Scientist: What surface does the binder cover on this SRPBCC family protein from Alkaliphilus?
The target sequence is MKTWTEEIEINAPIETVWKVIDGSEENLKKLDPKIISSKVIEETEKRIGSRYLQEYKEGRKVMEYVVEVKDYVEDNNKKMYKIGFELGDWFDITVKYDLKKIDEDKTHMVYTTTNRPMKFFANIMMRMMGNNSSVVKTHVEKIKKLSET
The starting minibinder, 93 residues long, is NDDDLDIELLDSEPPKKEDGGGDVLILRLKLRVKLNGEERIVTIDVYRTEDGNFKIKVESEDPDNPEVERLRIHKVEEEDIEELEELVEELAQ

Predicted starting complex, target first:
């Protein structure tokens, strides 16, 4: 299993940052233009266990995965959610956003992602692809940019 | 989320009967693998050892970069080889 963590300070209110990363179809598309749609499969009262069918475009292909909310906390000064999904039955991916209010116009974000191979050869593939963190860094910088605009 | 996965079978070679002593090559695969924005050409060689075990050699290269990364695993379970064979069947459809 591999884990990437990035921390960033964002010059925006915590509620503004939270909206950018809220998982809505509109805001997902701003973060990732490959995203086509996000449709509700099931929503729970406490958010944990909520599931969404997401589609994205890869070249001429349309790919699907099911996103599940694994954990959720929403307070005035502290917000967190963790989601999980599987890529092609090979990788179990988790993504976690931790927000902390620094002041009325400043937020601290910790972004954590994990990749757990589910098959022997998925582990081999992950080892052969290197340890690239640039995608994670680009993602957190994009959240900062959108939040501060 | 920039997480993506795409695997394409480029070539596969069936087992060969060789009387060369030592490890016998039983399968060679060439795959194009795209994972999390990176792309590699991956070659997997599967060997059966004299004692009935399996071993693999994996090579990974970026077609735009001359670096080749290599991995050798000296003992692989038969169940894991069976999973690889199932993947090849799916990719060949």
């Amino acid at each position: 299993m591999k884990t990437w963590t990035e921390e960033i300070e964002i010059n925006a209110p915590i509620e503004t940052v939270w909206k950018v990363i809220d998982g809505s179809e509109e805001n997902l598309k701003k973060l990732d233009p490959k995203i086509i749609s996000s449709k509700v499969i099931e929503e729970t009262e406490k958010r944990i266990g909520s599931r969404y069918l997401q589609e994205y475009k890869e070249g001429r292909k349309v790919m699907e995965y099911v996103v599940e909310v694994k954990d959720y906390v929403e307070d005035n000064n502290k917000k967190m959610y963790k989601i999980g999904f599987e890529l092609g039955d090979w990788f179990d991916i988790t993504v976690k956003y931790d927000l902390k209010k620094i002041d009325e116009d400043k937020t601290h974000m910790v972004y954590t992602t994990t990749n757990r191979p589910m098959k022997f050869f998925a582990n081999i593939m992950m080892r052969m692809m290197g340890n690239n963190s640039s995608v994670v860094k680009t993602h957190v910088e994009k959240i900062k940019k959108l939040s501060e605009t | 989320n920039d997480d993506d996965l795409d695997i394409e079978l480029l070539d596969s070679e069936p087992p060969k009967k060789e009387d060369g002593g030592g490890d016998v090559l039983i399968l060679r695969l060439k795959l194009r693998v795209k994972l999390n924005g990176e792309e590699r050409i991956v070659t997997i060689d599967v060997y059966r050892t004299e004692d009935g075990n399996f071993k693999i050699k994996v090579e990974s290269e970026d077609p735009d970069n001359p670096e080749v990364e290599r991995l050798r695993i000296h003992k692989v379970e038969e169940e894991d080889i069976e999973e690889l064979e199932e993947l090849v069947e799916e990719l060949a459809q």

Colleague: A largely hydrophobic one. A helical stretch of the target presents F120, F121, I124, M125, M128 and M129, mostly to the binder's strands. The binder's N-terminal segment lies against target strand residues F85, L87, W90 and F91, with the charged E58 and K61 nearby. All structures and outcomes here are model predictions, so experiments might show different effects on binding.

Scientist: The first trial is N1→S/L71→S. Binder N1 only grazes target D32, I83 and H139, while L71 rests on I124, R127 and M128. What happens?

Colleague: Predicted affinity is lower, and the model cannot place the binder reliably. Losing leucine's hydrophobic cover over the target helix is a plausible cause, but the mutations come together. The starting design remains the reference, the best so far.

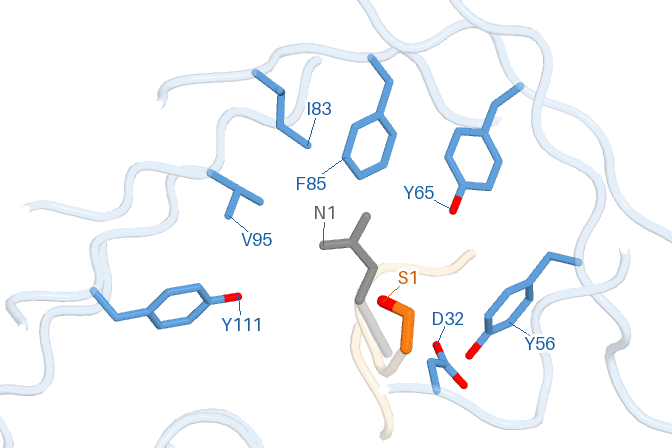
N1→S near target D32, Y56, I83 and F85, with the old side chain gray, the new one orange and target residues blue. Only one of the repeated predictions is pictured each time, with dashes for its possible hydrogen bonds; some don't hold up in repeat predictions, and the text doesn't count them.

Scientist: What about L87→R? That leucine, in the binder's helix, lies against target W90.

Colleague: It is predicted to impair binding severely, and no trustworthy pose emerges. Leucine suits the broad tryptophan ring, and a long, charged arginine probably fits that spot poorly.

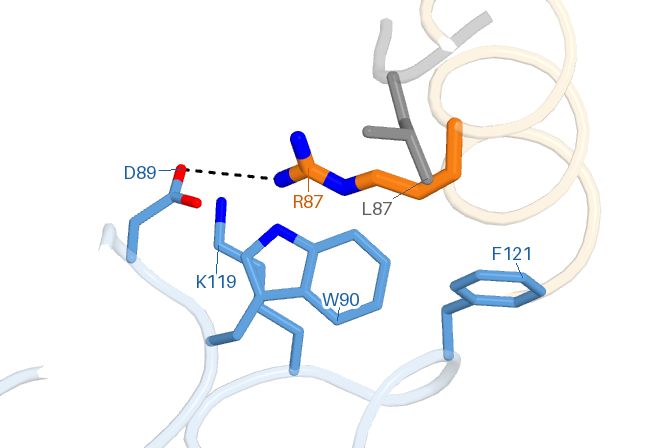
L87→R with target D89, W90, K119 and F121.

Scientist: Binder K34, on the second strand, forms a salt bridge with target E58 and sits near the target's own K34. How does K34→R fare?

Colleague: Predicted affinity drops. Arginine keeps both the salt bridge and the like-charge neighbor, so the contacts don't explain the loss.

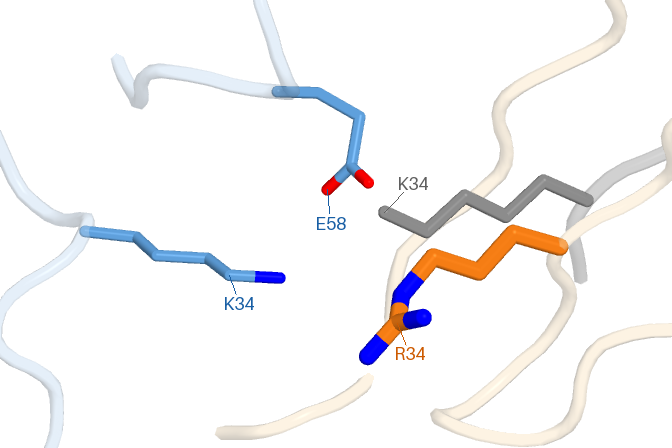
K34→R with target K34 and E58.

Scientist: Next door, binder L35 nestles against target F91 and M129. What does L35→V do?

Colleague: Predicted affinity is much lower, and the binder's placement becomes uncertain. Valine is hydrophobic too, but shorter and branched nearer the backbone, so this site probably needs leucine's reach and shape.

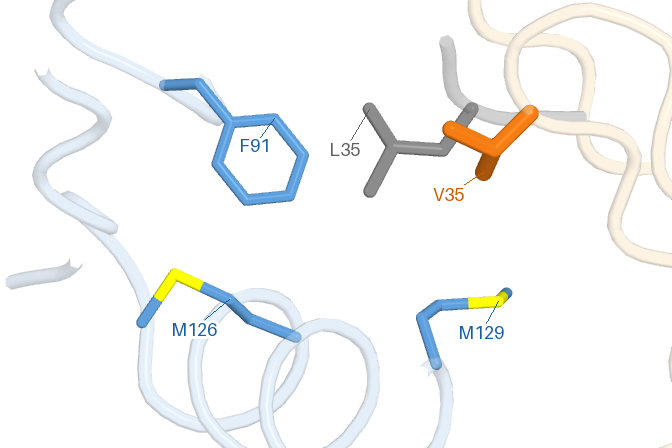
L35→V with target F91, M126 and M129.

Scientist: And I73→T/D80→Y? On the binder's fifth strand, I73 contacts target F120 and I124, and D80 in its helix also meets F120.

Colleague: The pair is predicted to impair binding greatly, again without a dependable pose. Threonine may weaken the hydrophobic patch, or tyrosine may crowd F120; this trial cannot separate them. The starting design is still the reference.

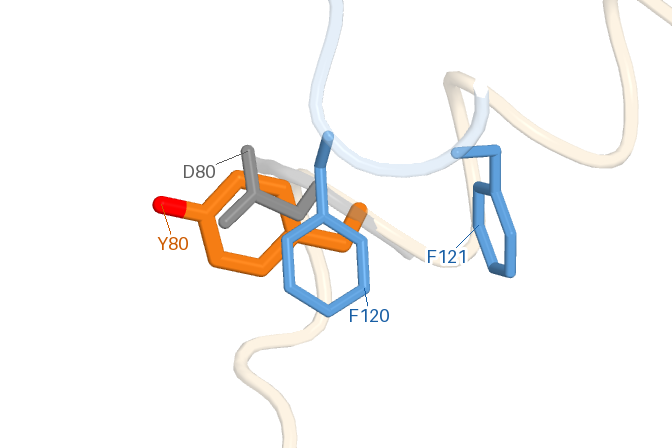
D80→Y with target F120 and F121.

Scientist: Binder D3, in the N-terminal loop, leans on target F85. What comes of D3→F?

Colleague: Predicted affinity is higher, and this becomes the reference. The phenylalanine keeps F85 and extends to target I93, V95 and T113, while binder E38 gains a hydrogen bond to the backbone of target N132. An aromatic ring probably fills this mostly nonpolar site better than a carboxylate, which is costly to strip of water.

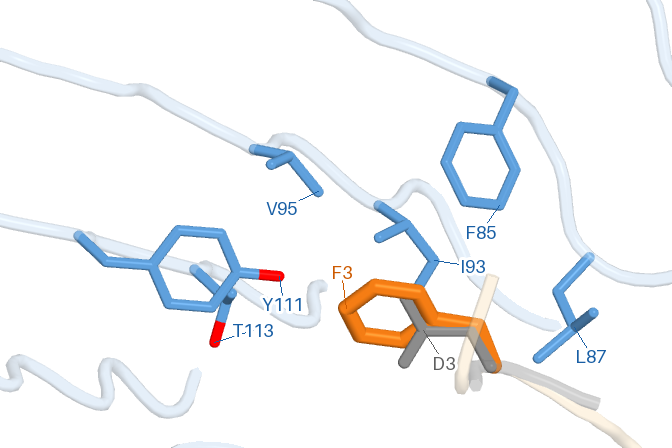
D3→F with target F85, L87, I93, V95, Y111 and T113.

Scientist: On the binder's first strand, L5 touches target L87, W90 and F91. How does L5→F compare?

Colleague: Predicted affinity is about the same, so the reference stays. Phenylalanine meets the same residues, suggesting that either hydrophobic side chain can serve here.

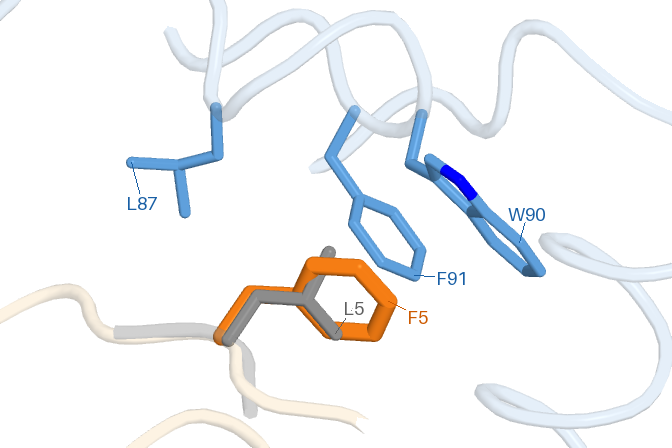
L5→F with target L87, W90 and F91.

Scientist: Now N1→S/D4→S. In the reference, binder N1 hydrogen-bonds to target D32 through its backbone, also bonds to Y56, and rests on Y56 and F85. Binder D4 sits near the like-charged target E58.

Colleague: Together they leave predicted affinity essentially unchanged and are not kept. Binder S4 contacts target Y56 and hydrogen-bonds to E58, but S1 makes only glancing contacts, and binder E38 loses its hold on target N132. Gains and losses may cancel.

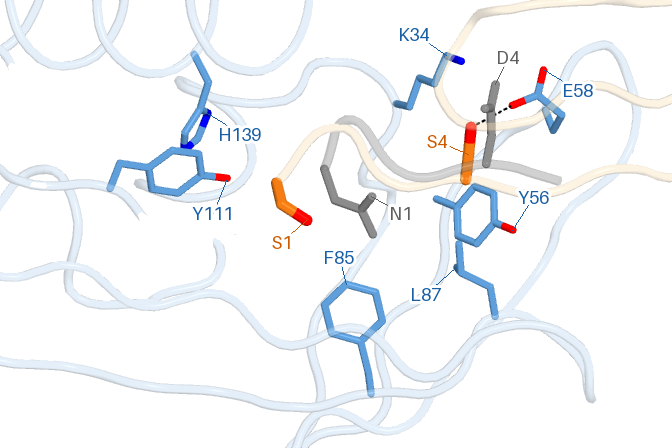
N1→S/D4→S with target K34, Y56, E58, F85 and L87.

Scientist: In the binder's helix, E83 lies against target K119 and hydrogen-bonds to the backbone of F120 and F121. What is the result of E83→M?

Colleague: It is predicted to impair binding. Methionine touches target F121 but cannot replace those hydrogen bonds. The interface also shifts: binder I44 and I56 leave F121, while R70 and R72 reach target M128. Either the lost bonds or that shift could contribute.

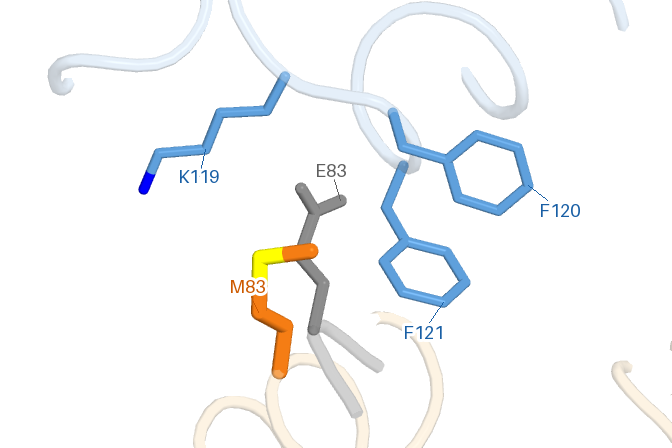
E83→M with target K119, F120 and F121.

Scientist: What about E69→M/E83→M, removing the same glutamate along with binder E69, which just brushes target M128 from the fifth strand?

Colleague: Predicted affinity is level with the reference, so neither is adopted. Binder M69 settles against target M128 and M129, while M83 has no lasting target contact. Since E83→M alone lowers predicted affinity, the added methionine packing at 69 seems to compensate.

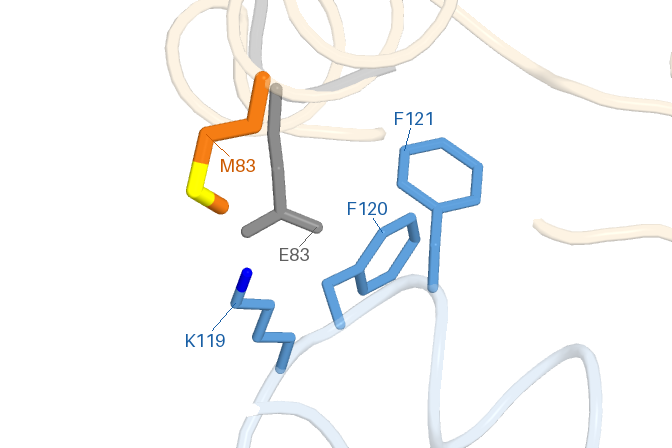
E83→M, from the paired trial, with target K119, F120 and F121.

Scientist: Then N1→I/D4→N, again replacing the binder asparagine by target D32, Y56 and F85 and the aspartate near E58?

Colleague: No real change in binding is predicted, and the reference holds. Binder I1 lies against target Y111, V135, V136 and H139, while N4 skims E58 and L87. New hydrophobic contact and the removal of a repulsion may only offset the hydrogen bonds N1 gives up.

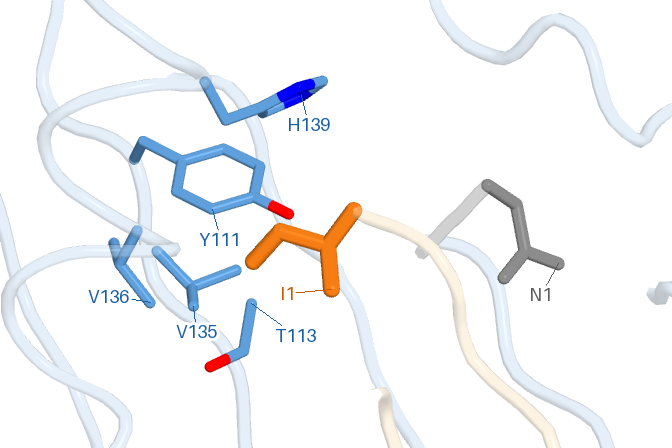
N1→I with target Y111, T113, V135, V136 and H139, the old binder overlaid on the new pose.

Scientist: And D4→G alone, at that binder aspartate beside target E58?

Colleague: This is predicted to improve binding and joins D3→F in the reference. Glycine hardly contacts the target, but its neighbors rearrange. The backbone hydrogen bond of binder N1 moves from target D32 to H139, and binder D2 forms a salt bridge with target K34. Serine and asparagine also remove the charge without a net gain, though both come with changes at position 1. Glycine's backbone freedom may therefore matter as well.

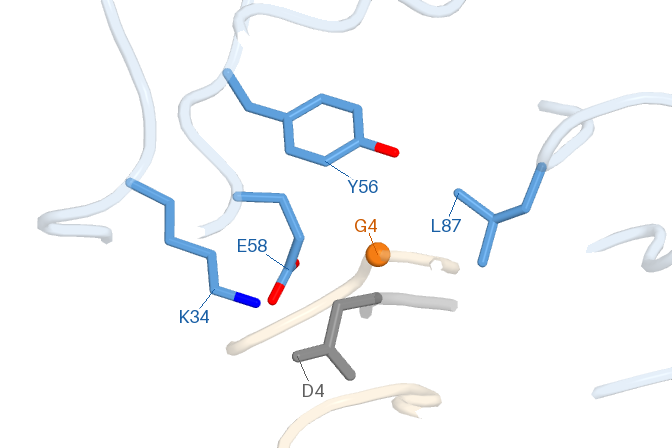
D4→G with target K34, Y56, E58 and L87.

Scientist: Binder N36 sits in a loop, in faint contact with target L87, I93 and N115. What follows from N36→L?

Colleague: Lower predicted affinity, although leucine does pack against target I93 and N115. Binder D2 loses its packing against target K34 and approaches the like-charged E58, so the added bulk may disturb the N-terminal loop.

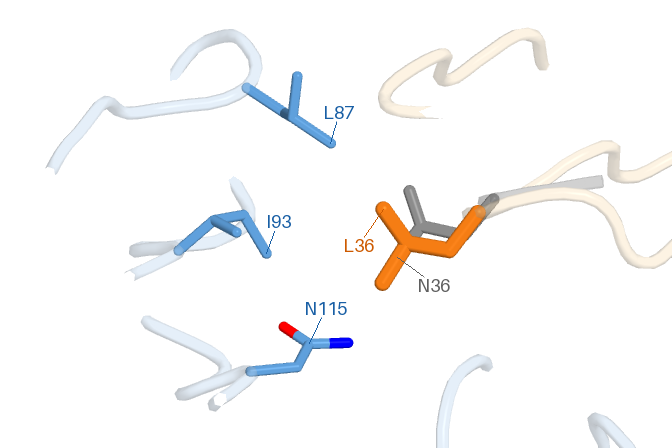
N36→L with target L87, I93 and N115.

Scientist: How about N1→S/R40→K? The backbone of binder N1 now bonds to target H139, and R40, on the third strand, lies along M129.

Colleague: Predicted affinity stays about where it is, and so does the reference. Serine retains the H139 bond and adds one to target Y111, while lysine still covers M129. With N1→S present in two neutral pairs, L71→S looks the likelier cause of the first trial's loss, though it is never isolated.

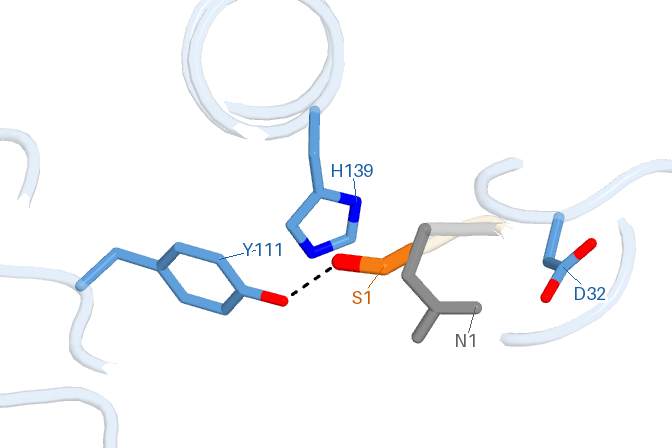
N1→S with target D32, Y111 and H139.

Scientist: Next is L5→F/D80→H. Binder L5 sits among target L87, W90 and F91, and D80 is against F120.

Colleague: Predicted affinity is higher, and both mutations enter the reference. Binder F5 keeps those neighbors and gains a backbone hydrogen bond to target Y56, while H80 stays on F120. Histidine may suit that aromatic partner better than aspartate does. L5→F alone is neutral in the earlier trial, but that design lacks G4, so neither mutation can take sole credit.

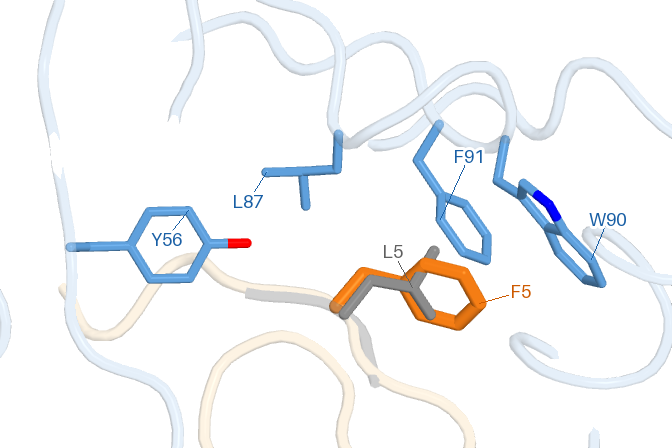
L5→F with target Y56, L87, W90 and F91.

Scientist: Binder L35 now contacts target F91, M126 and M129. What does L35→K bring?

Colleague: Far lower predicted affinity. Lysine only grazes target E58 and M129, giving up the leucine's packing. Taken with the valine result, this suggests the site needs both nonpolar character and sufficient reach.

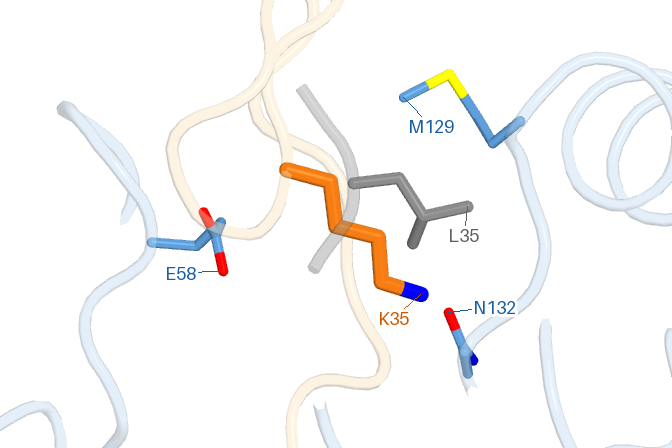
L35→K with target E58, M129 and N132, the old binder overlaid on the new pose.

Scientist: Which design is best overall?

Colleague: The one carrying D3→F/D4→G/L5→F/D80→H. Its predicted affinity is much higher than the starting design's, and its interface is modelled with confidence.
Its sequence is NDFGFDIELLDSEPPKKEDGGGDVLILRLKLRVKLNGEERIVTIDVYRTEDGNFKIKVESEDPDNPEVERLRIHKVEEEHIEELEELVEELAQ

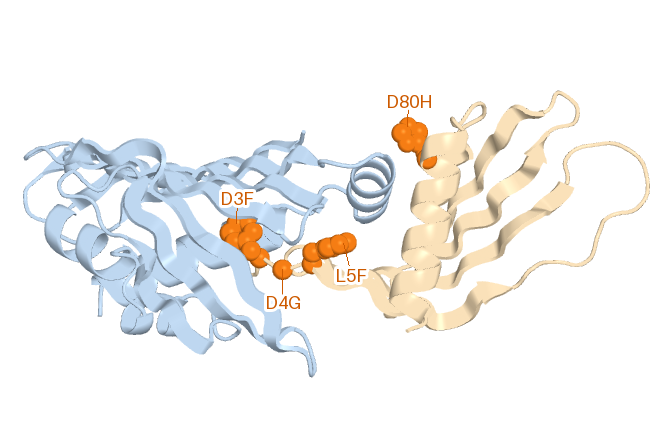
The whole final complex, with the target pale blue, the binder pale orange and side chains that differ from the start as orange spheres.

Scientist: So what does this target want from a binder?

Colleague: The predictions favor well-fitted hydrophobic contact across both regions. On the target's strands, that means phenylalanine at binder position 3 against F85, I93 and V95, glycine at 4, and phenylalanine or leucine at 5 against L87, W90 and F91. Leucine is favored at binder 35, between target F91 and the helix methionines, and at binder 87, against W90.

Along the target helix, binder V33, V42, I44, I56, V58 and L84 supply nonpolar cover in the models, though none is varied. Binder L71 and I73 seem worth keeping, and histidine is a good candidate at 80, on evidence from paired mutations. At the edges, the predictions favor retaining binder K34, N36 and E83, while position 1 appears tolerant. They argue against shortening binder L35, putting a positive charge at 35 or 87, and assuming that extra hydrophobic contact always helps, since at 36 it comes with lower predicted affinity.